Client: How does a binder grip a surface where acidic and basic side chains sit among exposed aromatic rings? That is the problem posed by this site on Death-on-curing protein.

The target sequence is: MDEPAIQGRPYVNPPLQAVLDLHGELLAEHGGAPGIRDPGALEASLARPYQLIAYGDERLTIFDLGAAVCASVCRNHPFVDGNKRAAFVALGLVLGLNGFELDAAEREAADIILAFAAGTLTEEALRDWVANHAFDIG

The starting nanobody is: EVQLVESGGGVVQPGGSLRLSCAASGFTVSDYLMYWYRQAAGIERELIATITVRGRARYVDSVKGRFTISRDNSENTMYLQMNSLRAEDTGLYYCARRDLSRDGLFYWGQGTLVTVSS

Predicted complex (target, then binder):
């Protein structure tokens, strides 16, 4: 089985448990009911990068993958509460595990994700925002 | 319409300093991640410094402590202050901005040549 790759480097996907652990920390900090509403939806959302890599071209970037996971978590609502924050966490994990760091104020990131969830921001625009706020950490 | 024009390159002795400028038109410098790259003869372009929309700077290890990236929004210009220059810093220096399309391409300037020699 070939190892997934993006832009000539091995791709590292967020582990399911890492997303669950960080979601729990977000609930402890910000409130909300615990629990997973739809575990299959969470797994499908985290599998999205593999689907894109399998069918994408060489122009596919880490920013596309991060935006797709973020968007999928927002759309699929896998958790009882905290889905928007979990989407942002998943985005950050895709970037961080693959050599990028997101540099944006928490309020700005929240506003962007809210705009996406409300339908006033396209997934392509979310990807563009990610690309303009994620810098290479080496 | 998007244009980047580098300047400030030249010949300098080891240990010397230069300040490079990247004048931008067609966009506002502070709205975008901005990059400095350099290219020595026979080598691929390498990233050396980044400044984020929020103004946070990052550098590769080989230039940390010697180079400083900054910008002046009133002049729509990004700068690279290069101190303690070494022979291995010789090369063509480019500023860049990402084209935010799915292709992931960059807008590049023409480059400005920095030569460090005694």
């Amino acid at each position: 089985m070939d190892e997934p790759a993006i832009q000539g480097r091995p791709y590292v996907n967020p582990p399911l448990q890492a997303v669950l652990d960080l979601h729990g920390e977000l609930l402890a900090e910000h409130g909300g009911a615990p629990g997973i509403r739809d575990p299959g939806a969470l797994e499908a959302s985290l599998a999205r990068p593999y689907q894109l890599i399998a069918y994408g071209d060489e122009r596919l970037t880490i920013f596309d993958l991060g935006a797709a996971v973020c968007a999928s978590v927002c759309r699929n609502h896998p958790f009882v509460d905290g889905n928007k924050r979990a989407a942002f966490v998943a985005l950050g994990l895709v970037l961080g595990l693959n050599g990028f760091e997101l540099d944006a104020a928490e309020r700005e990131a929240a506003d962007i994700i809210l705009a996406f969830a409300a339908g006033t921001l396209t997934e392509e625009a979310l990807r563009d925002w990610v690309a303009n706020h994620a810098f290479d950490i080496g | 319409e998007v244009q980047l024009v580098e300047s400030g390159g030249g010949v300098v002795q080891p240990g010397g300093s230069l300040r490079l400028s990247c004048a931008a038109s067609g966009f506002t410098v502070s709205d975008y991640l901005m990059y400095w790259y350099r290219q020595a003869a026979g080598i691929e372009r390498e990233l050396i410094a980044t400044i984020t929309v929020r103004g946070r700077a990052r550098y590769v290890d080989s230039v940390k402590g010697r180079f400083t990236i900054s910008r002046d929004n009133s002049e729509n210009t990004m700068y690279l202050q290069m101190n303690s220059l070494r022979a291995e810093d010789t090369g063509l220096y480019y500023c860049a901005r990402r084209d935010l399309s799915r292709d992931g391409l960059f807008y590049w300037g023409q480059g400005t040549l920095v030569t460090v020699s005694s």

Consultant: It has to cover the rings while giving partners to polar groups that lose their water. Every structure and binding effect here is a model's prediction, not an experimental finding. Numbering is sequential along each chain, with no antibody scheme.

At the start, the binder's CDR1 hydrogen-bonds to target Asn132, on a helix. CDR2 presents arginines to target Glu101 and Asp103 and covers target Phe135, on a strand. CDR3 reaches target Arg59, Phe63, Arg127 and Asp128. Each trial edits the best binder so far, the incumbent, and is compared with it.

Client: The first trial combines Leu33 to Gln, Arg58 to Lys, Arg98 to Asp and Leu100 to Phe. What happens?

Consultant: Predicted affinity falls sharply. In the incumbent, Leu33 rests against target Asn132 and His133, Arg58 pairs with target Glu101, Arg98 lies on target Phe63, and Leu100 covers target Asp128 and Asn132. The variant cannot be placed reliably, and no single edit can take the blame.

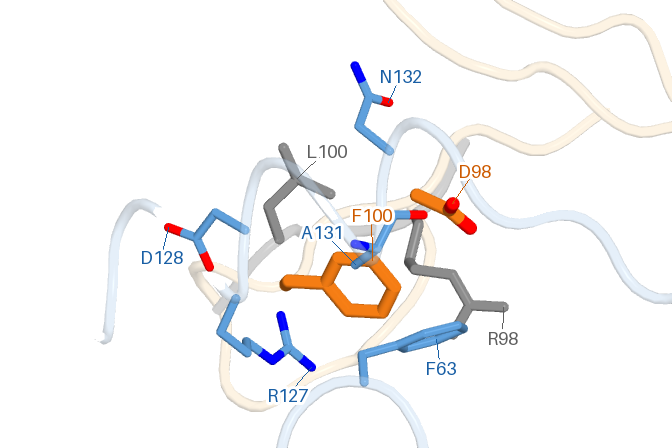
Binder Leu100 to Phe and Arg98 to Asp near target Phe63, Asp128 and Asn132, with old side chains gray, new ones orange and target residues blue. Here and below, any dashes link polar atoms that lie close in one sampled model; the text counts only contacts that most of the models share.

Client: What about Val53 to Pro, in CDR2?

Consultant: Predicted affinity is essentially unchanged, so valine stays. Either residue only grazes target Asn132 and His133. A salt bridge appears between binder Asp103 and target Arg127, without evident benefit.

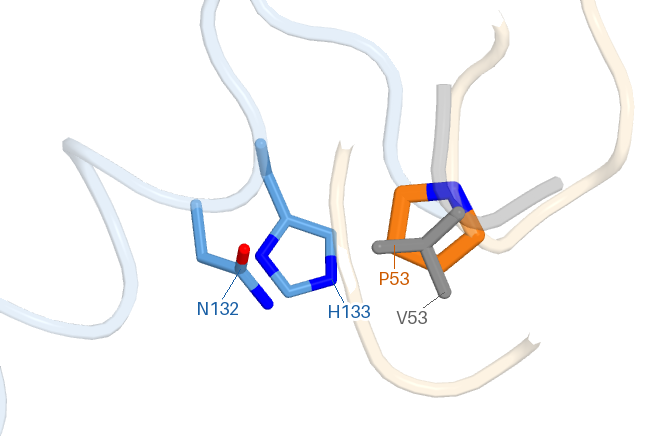
Binder Val53 to Pro beside target Asn132 and His133.

Client: And Arg102 to Phe, in CDR3?

Consultant: The calculation strongly disfavors it. The arginine only brushes a patch that includes target Asp64 and Glu124, yet with phenylalanine no dependable binding arrangement emerges. A positive charge near those acids may help, though such light contacts hardly explain so large a loss.

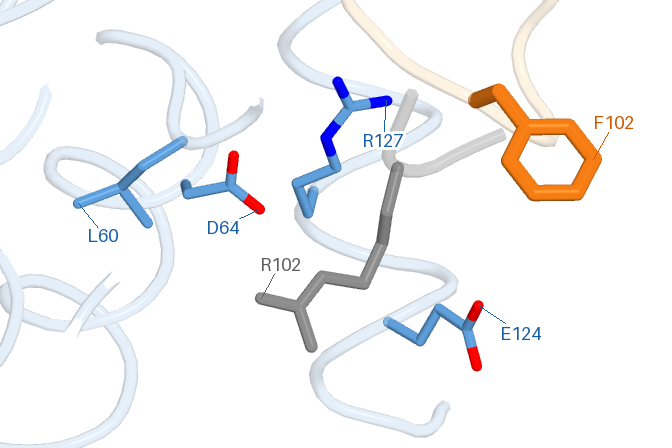
Binder Arg102 to Phe near target Leu60, Asp64, Glu124 and Arg127.

Client: How does the binder's Asp103 to Gly fare?

Consultant: Predicted affinity rises, and this becomes the incumbent. The CDR3 aspartate forms a salt bridge with target Arg59, whereas glycine just skims target Thr61 and Phe63. Elsewhere, binder Leu33 gains contact with target Phe135. Perhaps the salt bridge does not repay the cost of taking a carboxylate partly out of water.

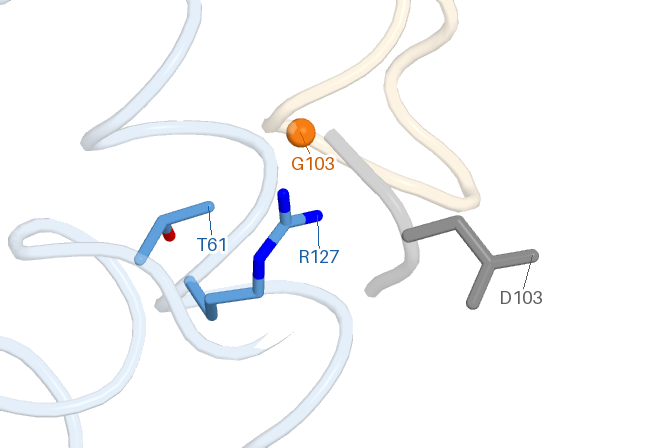
Binder Asp103 to Gly with target Thr61 and Arg127.

Client: What does Arg98 to Leu do?

Consultant: It is predicted to destabilize the complex severely. This CDR3 arginine lies against target Phe63, and the leucine variant has no trustworthy placement. Leucine might seem a natural partner for a ring, but arginine offers more reach and a flat, positive group that aromatic faces attract. Either could matter here.

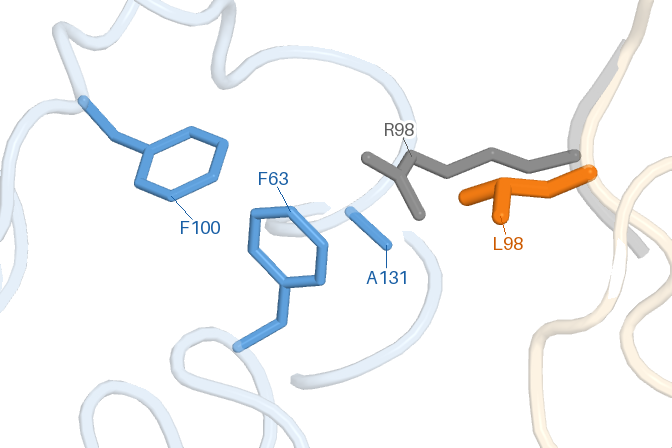
Binder Arg98 to Leu with the target's Phe63, Phe100 and Ala131.

Client: And Leu33 to Arg, in CDR1?

Consultant: Predicted affinity falls steeply. Leucine fits along target Asn132, His133, Ala134 and Phe135, with its backbone hydrogen-bonded to that asparagine. With arginine the complex is uncertain, plausibly because a long, charged side chain is hard to house in such close quarters.

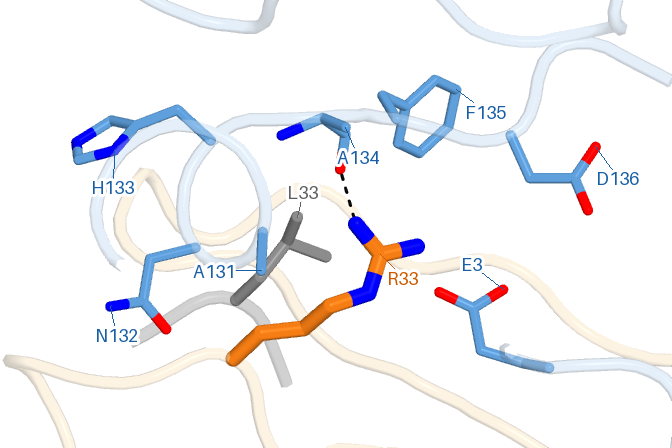
Binder Leu33 to Arg along target Asn132, His133, Ala134 and Phe135.

Client: Next door, what comes of Tyr32 to Ala?

Consultant: That edit is heavily disfavored by the calculation. The tyrosine makes only glancing contact with target Asn132, yet the alanine variant finds no convincing fit. The contacts do not explain this, although the ring may support the binder's own loops.

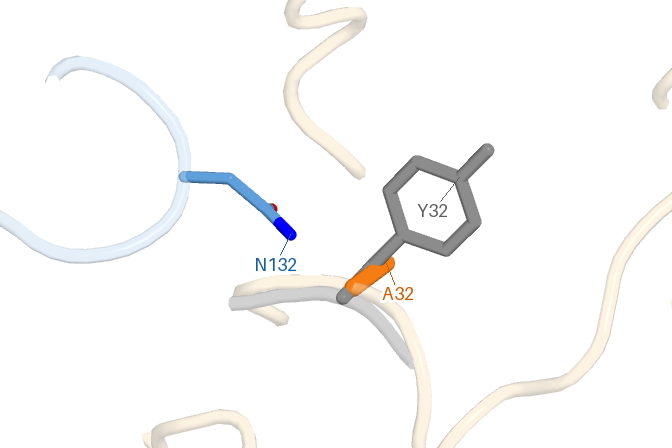
Binder Tyr32 to Ala beside target Asn132.

Client: Suppose Leu33 to Gln, Val53 to Pro, Arg98 to Pro and Leu100 to Phe come together?

Consultant: Predicted affinity falls, and the incumbent stands. Gln33 trades leucine's packing for a hydrogen bond to the backbone of target Ala134, while Pro53 stays peripheral. Pro98 gives up target Phe63, and Phe100 keeps target Asp128 and Asn132 but loses Ala131. Binder Arg58 picks up target Asp136, but binder Arg54 loses its salt bridge to target Asp103. The losses apparently outweigh the gains, though the edits cannot be separated.

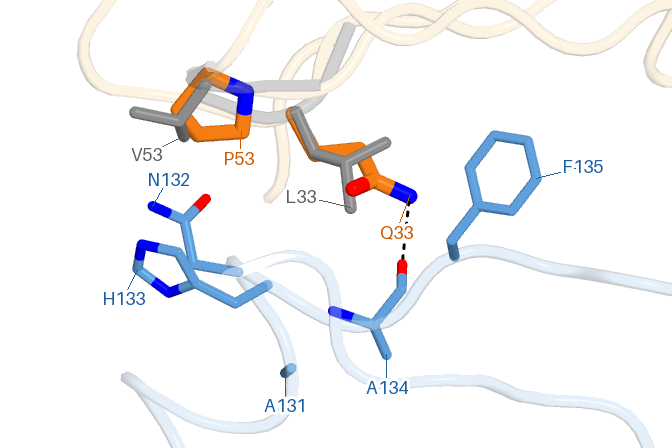
Binder Leu33 to Gln and Val53 to Pro near target Asn132, His133 and Ala134.

Client: What about Arg98 to Met?

Consultant: It is predicted to destabilize the complex greatly. Arginine's contact with target Phe63 gives way to an unresolved interface. Methionine is flexible and unbranched but fares like leucine, suggesting that hydrophobic contact alone cannot replace the arginine.

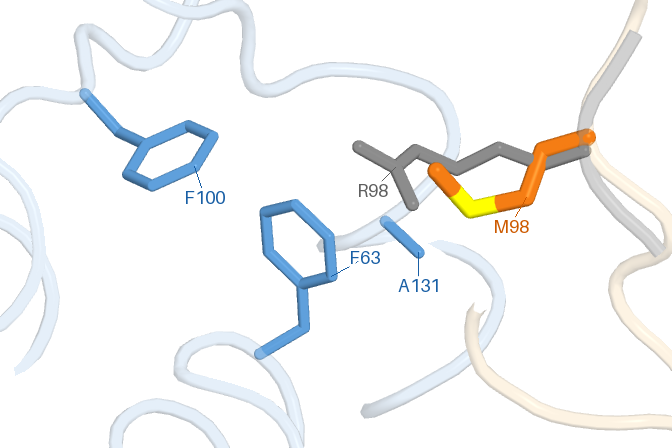
Binder Arg98 to Met with the target's Phe63, Phe100 and Ala131.

Client: How about Gly103 to Val?

Consultant: The calculation has no clear preference, so glycine remains. Valine settles against target Thr61, Arg127, Asp128 and Ala131, but binder Leu100 lets go of the last two, so the changes may cancel. Since valine does about as well as glycine, the earlier gain probably reflects removing aspartate more than adding flexibility.

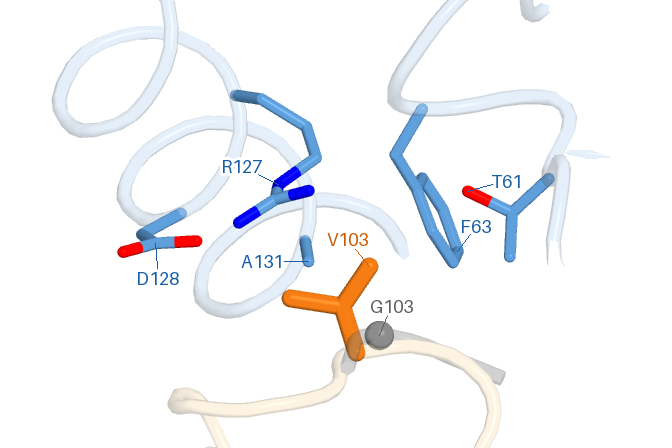
Binder Gly103 to Val among target Thr61, Arg127, Asp128 and Ala131.

Client: And Leu33 to Glu?

Consultant: Predicted affinity falls a long way. Leucine's fit along target Asn132 through Phe135 has no reliable counterpart in the variant. With both arginine and glutamate faring badly, I infer that this position tolerates charge of either sign poorly.

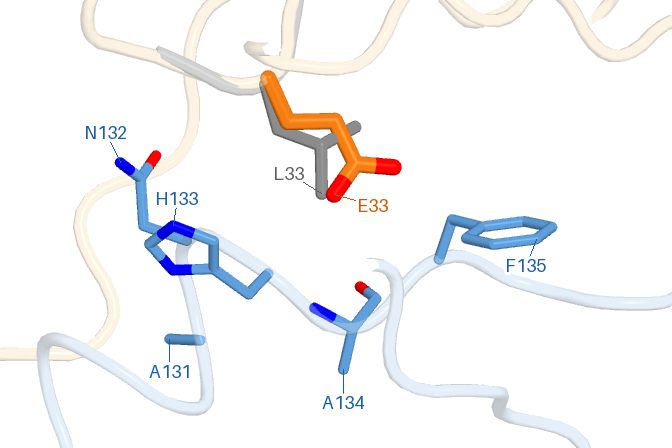
Binder Leu33 to Glu along target Asn132, His133, Ala134 and Phe135.

Client: What happens with Thr52 to Arg, in CDR2?

Consultant: It is strongly disfavored by the calculation. Threonine hydrogen-bonds to target Asp103 and nestles against it and target Phe135. Arginine would complement the acid in principle, but no credible complex emerges. It probably crowds a space suited to a short hydroxyl side chain.

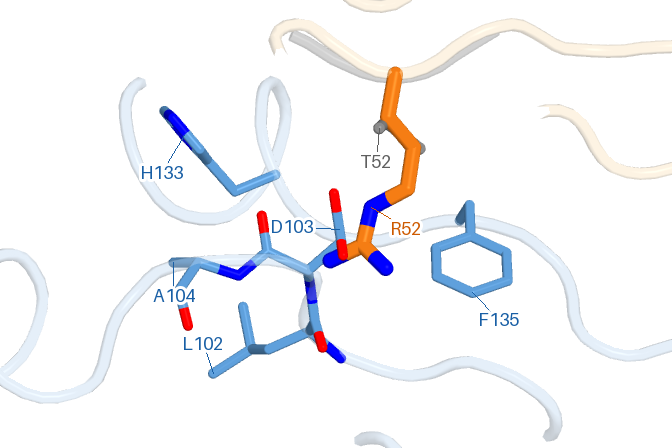
Binder Thr52 to Arg near target Asp103, His133 and Phe135.

Client: Take Leu33 to Ile, Val53 to Pro, Arg58 to Lys and Gly103 to Asp together. What then?

Consultant: The set is predicted to destabilize the complex badly. It alters the binder's contacts along target Asn132 through Phe135, and the new geometry is uncertain. Restoring aspartate undoes an earlier gain and may contribute, but this trial cannot convict any one edit.

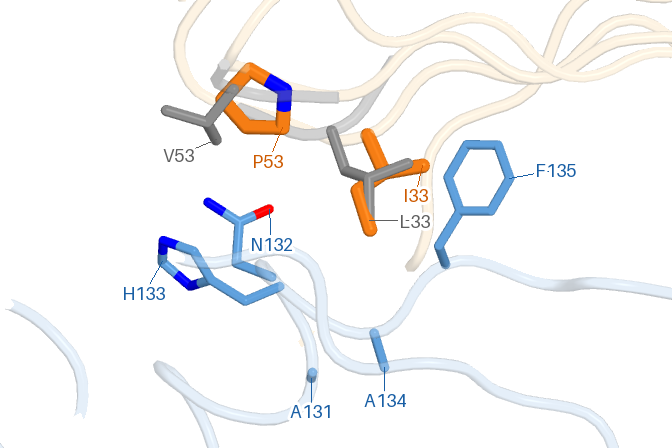
Binder Leu33 to Ile and Val53 to Pro near target Asn132, His133 and Phe135.

Client: What does Tyr32 to His give?

Consultant: A large fall in predicted affinity. Tyrosine's faint contact with target Asn132 again offers little explanation, and the variant cannot be positioned with confidence. A smaller, more polar ring apparently cannot do the tyrosine's job.

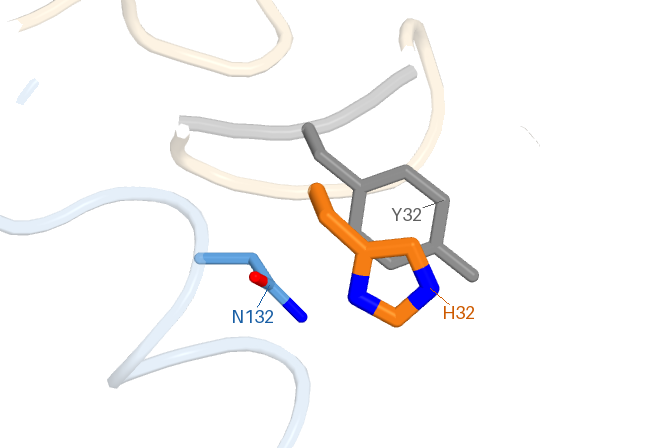
Binder Tyr32 to His beside target Asn132.

Client: And Asp31 to Asn, Arg56 to Lys, Arg58 to Tyr and Gly103 to Leu?

Consultant: The calculation disfavors them by a wide margin. In the incumbent, Asp31 bonds through its backbone to target Asn132, Arg56 bridges target Glu101 and Asp103, Arg56 and Arg58 both lean on target Phe135, and Gly103 makes little contact. The variant has no dependable placement. Disturbed salt bridges are one possible cause, but nothing isolates them.

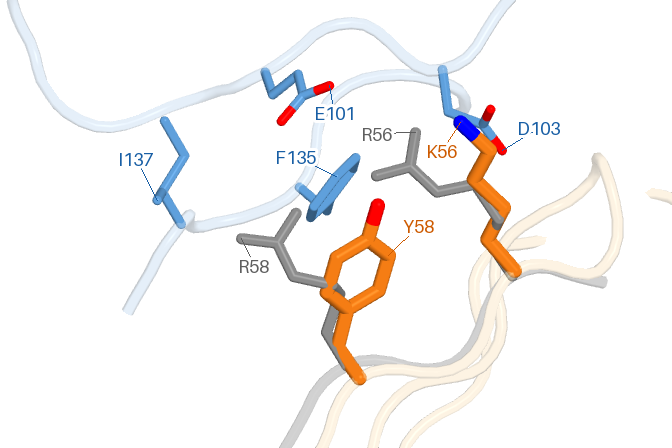
Binder Arg58 to Tyr and Arg56 to Lys near target Glu101, Asp103 and Phe135.

Client: How does Arg58 to Ile fare?

Consultant: It is predicted to stabilize the complex and is carried forward. By now this CDR2 arginine lacks its original salt bridge and simply rests on target Phe135. Isoleucine covers the same ring without a charge, which may suit it better. Binder Arg54 also gains a hydrogen bond to the backbone of target Ala104, while binder Leu33 loses touch with target Phe135.

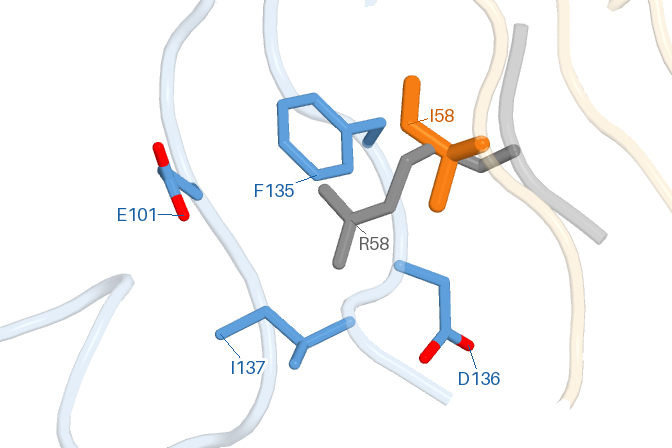
Binder Arg58 to Ile with target Glu101, Phe135, Asp136 and Ile137.

Client: What about Leu33 to Gln, Leu100 to Phe, Gly104 to Leu and Leu105 to Asp?

Consultant: Predicted affinity rises, and all four enter the incumbent. Gln33 keeps the backbone bond and packing with target Asn132, and exchanges leucine's other packing for a hydrogen bond to the backbone of target Ala134. In CDR3, where Gly104 hardly reaches the target, Leu104 lies against target Thr61, Phe63, Arg127 and Ala131. Phe100 retains target Asp128 and Asn132 but loses Ala131, and position 105 makes no lasting contact either way.

Elsewhere, binder Arg56 loses its salt bridge to target Asp103, and binder Arg102 no longer sits near the like charge of target Arg59. The added leucine packing is a tempting explanation, since Gln33 and Phe100 also appear in losing combinations, but the credit belongs to the set.

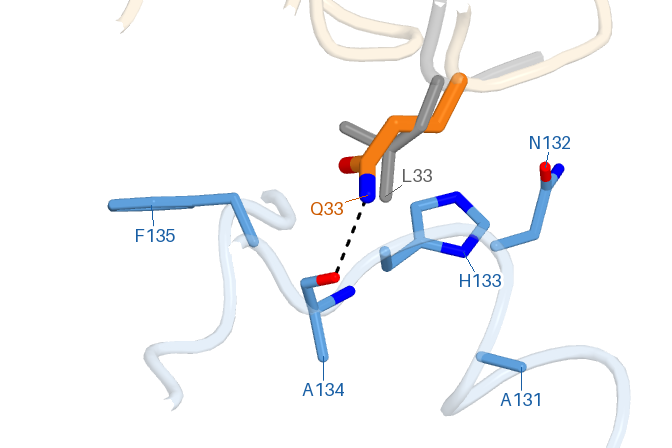
Binder Leu33 to Gln beside target Asn132, His133 and Ala134.

Client: And Ile58 to Lys?

Consultant: It is disfavored by the calculation, so isoleucine stays. Lysine still touches target Phe135, and binder Arg56 regains its salt bridge to target Asp103, but binder Gln33 loses its packing against target Asn132. Isoleucine outperforms both arginine and lysine, which suggests a preference for a compact nonpolar group here.

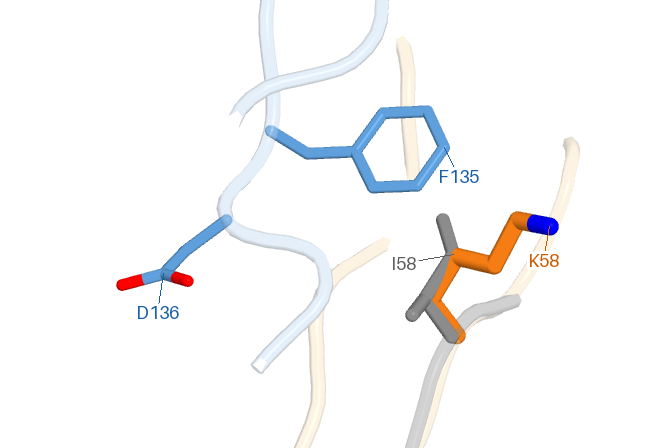
Binder Ile58 to Lys with target Phe135 and Asp136.

Client: Which design is best overall?

Consultant: The one carrying Leu33 to Gln, Arg58 to Ile, Leu100 to Phe, Asp103 to Gly, Gly104 to Leu and Leu105 to Asp. Its predicted affinity is far above that of the start, and its interface is modelled with confidence.

Its sequence is: EVQLVESGGGVVQPGGSLRLSCAASGFTVSDYQMYWYRQAAGIERELIATITVRGRAIYVDSVKGRFTISRDNSENTMYLQMNSLRAEDTGLYYCARRDFSRGLDFYWGQGTLVTVSS

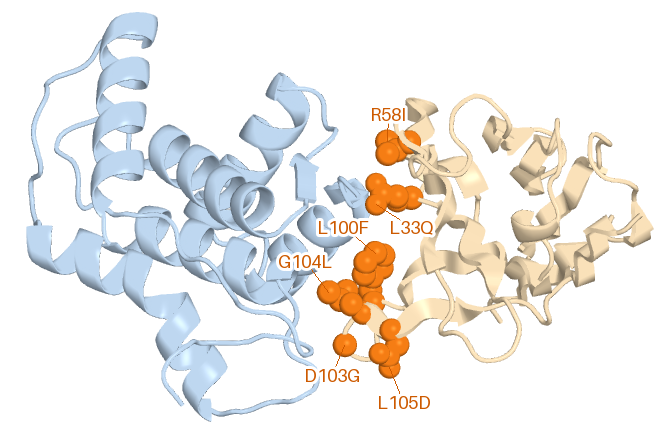
The whole final complex, with the target pale blue, the binder pale orange and side chains that differ from the start as orange spheres.

Client: So what does this target want from a binder?

Consultant: In CDR2, the predictions favor small, hydrogen-bonding Thr52 at target Asp103, with Arg54 and Arg56 paired to target Asp103 and Glu101, and nonpolar Ile58 on target Phe135. In CDR1, they favor backbone bonds from positions 31 and 33 to target Asn132, tyrosine at 32, and an uncharged residue at 33: leucine, or glutamine within the final combination. In CDR3, they favor Arg98 against target Phe63, arginine at 102, and glycine or valine at 103. Binder Phe100 and Leu104 lay hydrophobic bulk against the target's helices, though they are supported only as part of a group.

The predictions argue against giving the binder a charge at 33, arginine at 52, a basic residue at 58 or aspartate at 103, and against swapping Arg98 for a nonpolar side chain. They also warn against treating light contact as freedom to edit: every replacement tried for binder Tyr32 or Arg102 sharply lowers predicted affinity.